The starting design is an 88-residue minibinder whose three helices lie against strands, loops and a helical patch of its target, the outer-membrane lipoprotein carrier protein from Caloramator.

Target sequence: MKYRLLIVLLLVLILGCSKKTEYDNAKAKLEKLKSYEALVEVDIYGNKGVSHYKTQQFFMEPNLIRIETISPSFLKGKILIFDGNKYYIFHPIINQKYSIEKVKDDDAFIFMGIIDKRIFLTQDAKYSYKKIDEKEYISIKVNLEESSPYRKYAEIYVDKETLLPKILVLYDDKENLRVNINFTEFKYNKAIDDKLFKGI

Starting binder sequence: MSEEDEKEVEEQLEYIFKRLAKIEENAGKNASKKEKKAMRLSNLIDGVQEVAEIVLGESLDEETLKKVAKELVDEFEEYLEKLKKKKK

Predicted complex (target, then binder):
């Protein structure tokens, strides 16, 4: 009788620690993210249908960004670069480039589809397990402040085994799916040539 | 396009105009006239695309995007003038 209760208590403690440990490992993996390259498939859910984009993303901390549009064809070759101070844009539709200085309180990288680890590392982040088909994920969901009613919540799904980011989702204020971002060929902490973040 | 769609398009365009006005405020000091014109048209093209995707659920083609964005240049300029008057 005494041993049975002790074994049950140990099992409860082991299971509880395992769950908390997995969330802590996912958090730690995200905290250690310094750079990435990825191919990105973006689905934008409007009121009446879905639009599809493909991009390539380059990120290097603290805030260096390069986004190259691959599809659709009329936007192919659109480039956005943030070099830490300025945004540089080449827009293929008008075959023109321009630059703008950072707006202090305006831009959150999450709205560009970049993994902004800072918002997912806050105390308000909600962790859970999610299973999609036969694949298991750890989900981290946050509330986005001062955003449009079409983008109020963000959720990142990390692969439970590799802890690599796989899916980034933006929800509207009614928690409907609005943006689904699929990260493929994700290269965690790959060395990136600094020249990729220099202006056009 | 329904009356409800038209209202939502107008709401989303006003949100886009607010965002673009803030971007141009930060860029205007050091940008050339050519750069400001490119920035404005580029941002309006992207804004029209965003509104079409949100409200209509589809992308407009390149020629339509350019045409609509060029027509919105005057409306955006009027919006900016109204903002300057309100800040006084």
């Amino acid at each position: 009788m005494k041993y049975r209760l002790l074994i049950v208590l140990l099992l409860v403690l082991i299971l509880g620690c395992s769950k908390k440990t997995e969330y802590d490992n996912a958090k730690a993996k995200l905290e250690k993210l310094k750079s990435y390259e990825a191919l990105v498939e973006v689905d934008i859910y409007g009121n009446k249908g879905v639009s599809h984009y493909k991009t390539q993303q380059f990120f290097m901390e603290p805030n260096l960004i390069r986004i190259e549009t691959i599809s659709p064809s009329f936007l192919k070759g659109k480039i956005l670069i943030f070099d830490g101070n300025k945004y540089y844009i080449f827009h293929p539709i008008i075959n023109q480039k321009y630059s703008i200085e950072k707006v202090k309180d305006d831009d959150a990288f999450i709205f560009m589809g970049i993994i902004d680890k800072r918002i997912f590392l806050t105390q308000d982040a909600k962790y859970s397990y999610k299973k999609i088909d036969e694949k298991e994920y750890i989900s981290i969901k946050v509330n986005l402040e001062e955003s449009s009613p079409y983008r109020k919540y963000a959720e990142i799904y990390v692969d439970k085994e590799t802890l690599l980011p796989k899916i980034l989702v933006l929800y509207d204020d009614k928690e409907n799916l609005r943006v689904n971002i699929n990260f493929t060929e994700f290269k965690y902490n790959k060395a990136i040539d600094d020249k990729l973040f220099k202006g056009i | 396009m329904s009356e409800e769609d038209e209202k939502e398009v107008e709401e989303q365009l006003e949100y886009i105009f607010k965002r673009l006005a803030k971007i141009e405020e930060n860029a205007g000091k050091n940008a050339s006239k050519k750069e400001k014109k490119a920035m404005r048209l580029s941002n309006l093209i992207d804004g029209v695309q965003e509104v079409a995707e949100i409200v209509l659920g589809e992308s407009l083609d390149e020629e339509t995007l350019k045409k609509v964005a060029k027509e919105l240049v005057d409306e955006f300029e009027e919006y900016l003038e109204k903002l300057k008057k309100k800040k006084k």

All structures and changes in binding described here come from computation, not experiment.

Helix 2 of the binder forms the middle of the interface. Its Ser42 and Asn43 hydrogen-bond to target Tyr98, Asp46 pairs with target Lys78 and His91, and Gln49 and Glu53 hydrogen-bond to target Tyr53. Helix 1 meets target Lys48 and Tyr150 near one end and target Ile100 and Val103 near the other, while helix 3 rests on target Phe74 and Ile93. Each new design mutates the best binder so far, called the reference, and is compared with it.

The first design, I54Y with G57Y, is predicted to bind far more weakly than the start. Binder Ile54 lies against target Tyr150 and shares a backbone hydrogen bond with target Asn47. Nearby, the binder's loop residue Gly57 skims the target's turn around Lys48 and Gly49. The variant cannot be placed reliably on the target. Two aromatic rings may be too bulky for so close an approach, though either could be responsible.

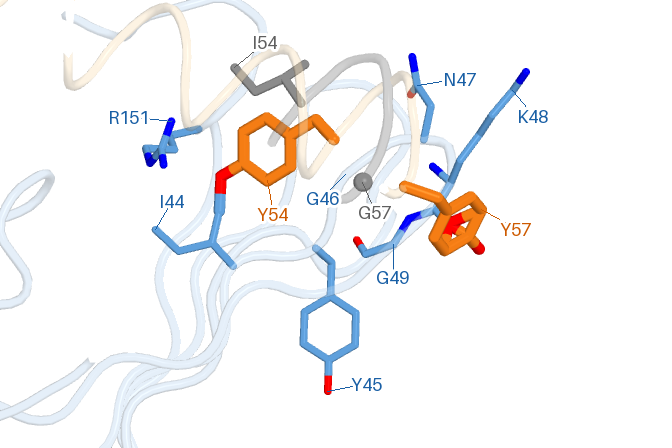
I54Y and G57Y near target Gly46, Asn47, Lys48 and Gly49, with old side chains in gray, new ones in orange and target residues in blue. These views use one predicted model apiece and draw its polar contacts as dashes; some don't hold up in repeat predictions, and the text doesn't count them.

With I45F and E58D, computed binding goes down. Ile45 in binder helix 2 touches target Ile93, and phenylalanine extends this to target His91 and Ile94. In the binder loop, Asp58 loses the faint contact that glutamate has with target Ser51. Some contacts form elsewhere, but binder Ser42 stops packing against target His91, and binder Asn26 leaves target Val103. A larger side chain can touch more of the target without improving the design.

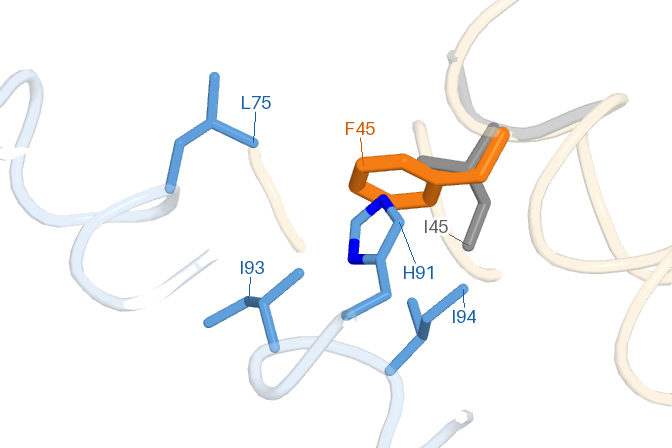
I45F beside target Leu75, His91, Ile93 and Ile94.

Pairing N30D with S42D is expected to reduce affinity sharply. Binder Asn30 lies in a loop and has no lasting partner, whereas Ser42 fits against target His91 and Tyr98. No dependable binding arrangement emerges. A plausible cause is the cost of stripping water from a carboxylate where a small, neutral hydroxyl sits.

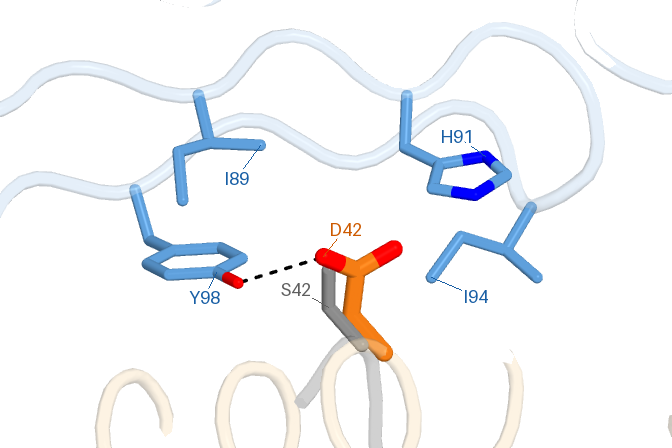
S42D among target Ile89, His91, Ile94 and Tyr98.

The design carrying S42Q and E62W underperforms badly in silico. Glutamine lengthens the side chain facing target His91 and Tyr98, and tryptophan replaces a helix 3 glutamate lying against target Phe74 and Ile93. The binder's position again becomes uncertain. Both replacements of Ser42 suggest a site with little room, although neither is tested alone.

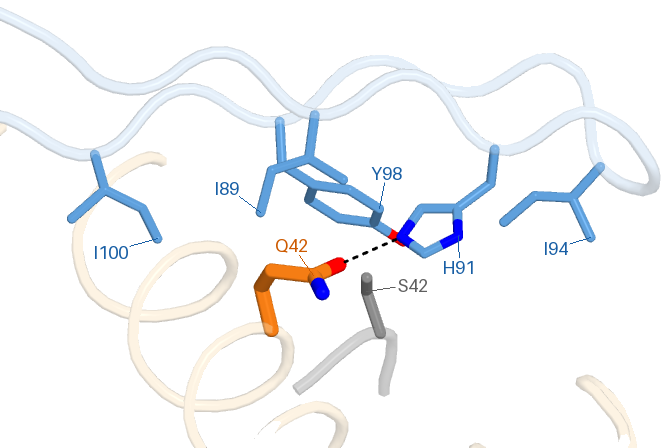
S42Q with target His91, Tyr98 and nearby isoleucines.

With D5L and Y15W, both in helix 1, the design is predicted to bind more weakly. Binder Asp5 forms a salt bridge with target Lys48, whereas leucine finds no lasting partner. Trp15 lies against target Ser148 just as tyrosine does, and binder Leu65 loses its contact with target Phe74. The missing charge pair is the likeliest cause, though the larger ring may also contribute.

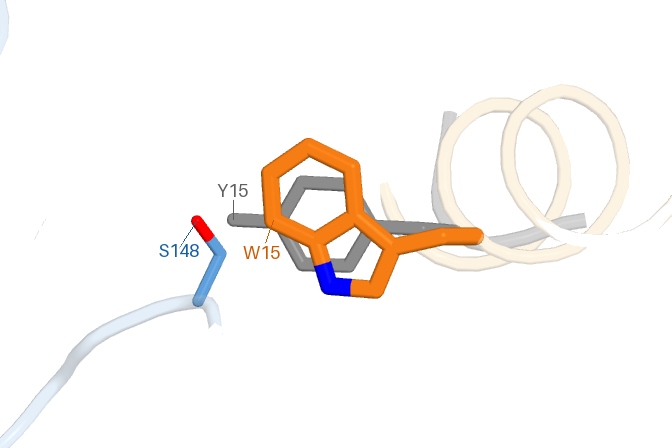
Y15W beside target Ser148.

After N43F and L60Y, predicted binding is essentially unchanged. Phe43 in binder helix 2 trades the hydrogen bond to target Tyr98 for a glancing contact, and loop residue 60 only grazes target Phe74 as either leucine or tyrosine. Binder Ile45 gains target His91, while a few other contacts lapse, including the bond from binder Glu8 to target Asn47. The Asn43 hydrogen bond appears dispensable in this combination. The starting design remains the reference.

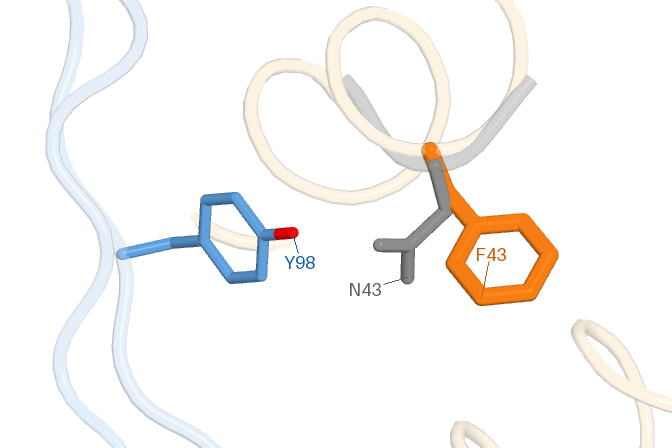
N43F next to target Tyr98.

Computed binding falls steeply with I54K and S59V. Lysine puts a charge where binder Ile54 covers target Tyr150, and valine removes a loop hydroxyl close to target Ser51 and Tyr53. There is no trustworthy model of this complex, but the two designs that replace Ile54 are both consistent with a preference for a compact, nonpolar side chain there.

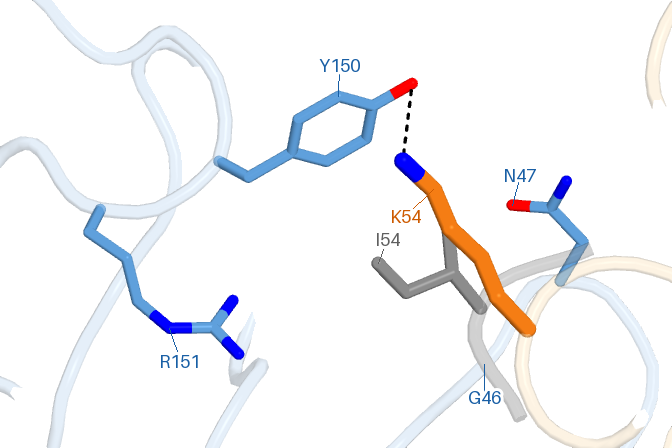
I54K near target Gly46, Asn47, Tyr150 and Arg151.

A design with A27G and S59T is predicted to bind more tightly. Ala27 in binder helix 1 has no stable contact, but Gly27 makes a backbone hydrogen bond with the backbone of target Glu101, perhaps because glycine allows a closer approach. In the loop, Thr59 turns serine's light touch into a hydrogen bond to target Ser51. Threonine keeps the hydroxyl, and its branch may help orient it. Binder Ile45 also gains contact with target His91. Either mutation could account for the gain, and both enter the new reference.

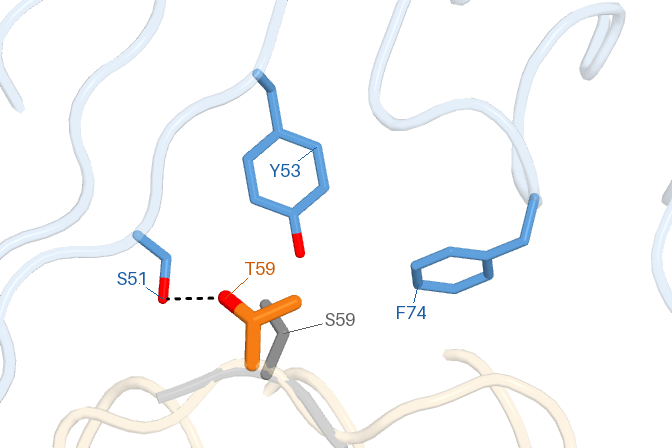
S59T beside target Ser51, Tyr53 and Phe74.

Introducing I45E and L65D greatly reduces predicted binding. In the reference, Ile45 of helix 2 leans on target His91 and Ile93, while Leu65 of helix 3 brushes target Phe74 and Ile93. The variant finds no convincing placement. This largely nonpolar patch probably offers two carboxylates little in return for the water they would lose.

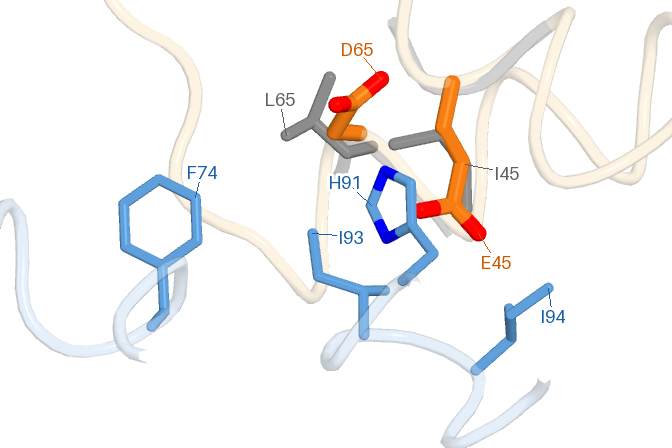
I45E and L65D overlaid on the reference pose, near target Phe74, His91, Ile93 and Ile94.

The combination of A38R and E53Q, both in helix 2, is predicted to bind much more weakly. Arg38 keeps alanine's contact with target Gln96, adds a hydrogen bond to it and reaches target Tyr98. Gln53 hydrogen-bonds to target Ser51 but gives up glutamate's contacts with target Ile44 and Tyr53. The whole binder shifts. Despite new contacts elsewhere, its Glu8 loses a hydrogen bond to target Tyr150, its Ile54 stops packing on that ring, and its Asn43 no longer bonds to target Tyr98. Local gains apparently cannot repay the disturbance to the overall fit.

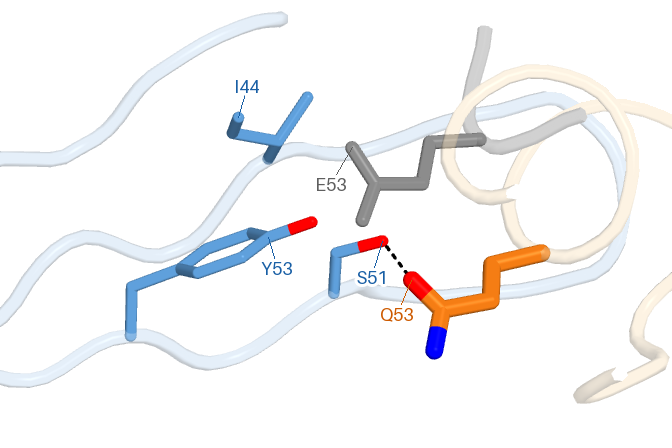
E53Q facing target Ile44, Ser51 and Tyr53.

With Q12L and E77M, the design outperforms the reference in silico. Position 12 of binder helix 1 lies against target Tyr150 before and after, and leucine plausibly gives the ring a better nonpolar partner. Position 77 in helix 3 has no persistent target contact in either form. Binder Gln49 also settles against target Tyr53 and recovers the hydrogen bond seen at the start. Leu12 offers the more direct explanation, but an indirect effect of Met77 cannot be excluded. Both are carried forward.

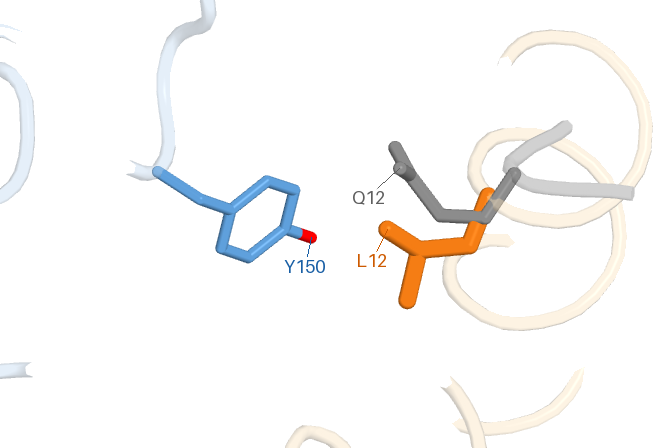
Q12L against target Tyr150.

The mutations K22E and D46K are expected to reduce affinity severely. Lys22 in binder helix 1 has no regular partner on the target, but Asp46 forms a salt bridge with target Lys78 and a hydrogen bond with target His91. Reversing that charge would set one lysine against another, which may explain why no well-defined complex is predicted.

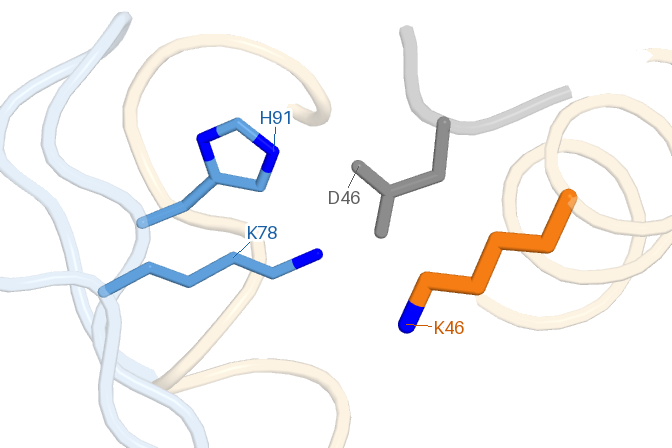
D46K overlaid on the reference pose, with target Lys78 and His91.

When V55R is combined with T59V, computed binding goes down a long way. Val55 in binder helix 2 lightly touches target Asn47 and Lys48, and in this reference Thr59 rests against target Phe74. The variant's placement is unresolved. Arginine would bring bulk and positive charge near target Lys48, while valine keeps threonine's shape without its hydroxyl. Both designs with Val59 fare poorly, but each includes another suspect mutation.

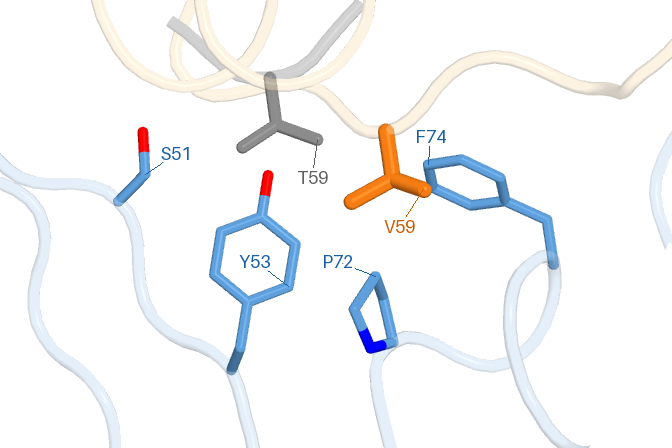
T59V overlaid on the reference pose, near target Ser51, Tyr53, Pro72 and Phe74.

For N30S with G57D, both in binder loops, predicted binding is strongly reduced. Asn30 only just reaches target Glu101, while Gly57 runs alongside the target from Lys48 to Ser51. No reliable bound structure results. As with the earlier tyrosine at position 57, the likely difficulty is that the loop needs glycine's small size or backbone freedom, even with a target lysine nearby to attract aspartate.

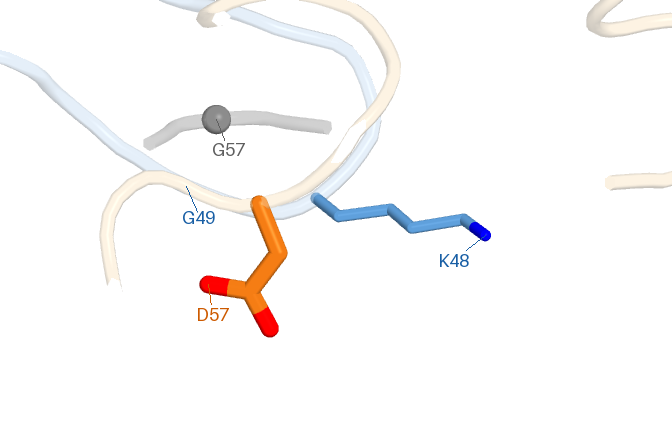
G57D beside target Lys48 and Gly49.

Making E24D and N26F in helix 1 is expected to enhance affinity. Position 24 has no sustained target contact with either acid. Binder Asn26 merely grazes target Glu101 and Val103 in the reference, whereas Phe26 packs against that valine, a pairing that probably buries more nonpolar surface. Binder Tyr15 regains target Ser148 and binder Ala38 gains target Tyr98, while binder Ile45 loses target His91. The two mutations are not tested separately, and both are kept.

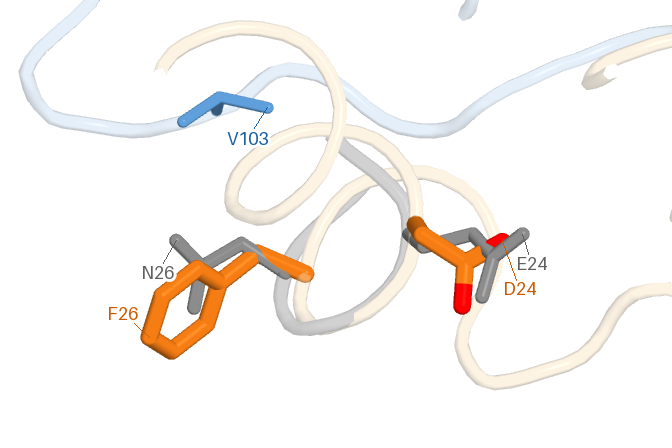
N26F and E24D, shown with target Val103.

This design is the best overall. It carries Q12L, E24D, N26F, A27G, S59T and E77M, has a confidently modelled interface, and is predicted to bind far more tightly than the start.

Final binder sequence: MSEEDEKEVEELLEYIFKRLAKIDEFGGKNASKKEKKAMRLSNLIDGVQEVAEIVLGETLDEETLKKVAKELVDEFMEYLEKLKKKKK

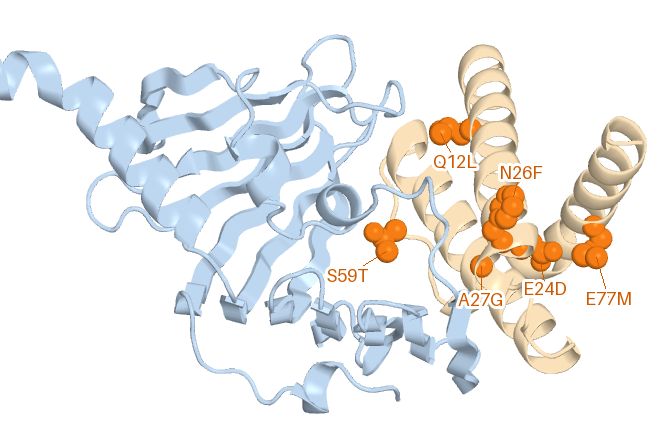
The final complex, with the target in pale blue, the binder in pale orange and side chains that differ from the start as orange spheres.

Against this target, the predictions favor preserving the core of helix 2: a small Ser42 against target His91 and Tyr98, an acidic Asp46 for target Lys78, Glu53 for target Tyr53, and aliphatic Ile45 and Ile54 for target Ile93 and Tyr150. Around that core, they favor keeping binder Asp5 paired with target Lys48 and placing nonpolar side chains at binder positions 12 and 26, facing target Tyr150 and Val103. They also favor glycine at binder positions 27 and 57, where the two chains run close, and threonine at 59 to serve target Ser51 and Phe74.

Because the mutations come in pairs, each preference is an inference. Taken together, the predictions argue against adding charge at the nonpolar contacts, reversing the charge at binder position 46, enlarging binder positions 42, 45, 54 or 57, and gaining a local contact at the cost of shifting the whole binder.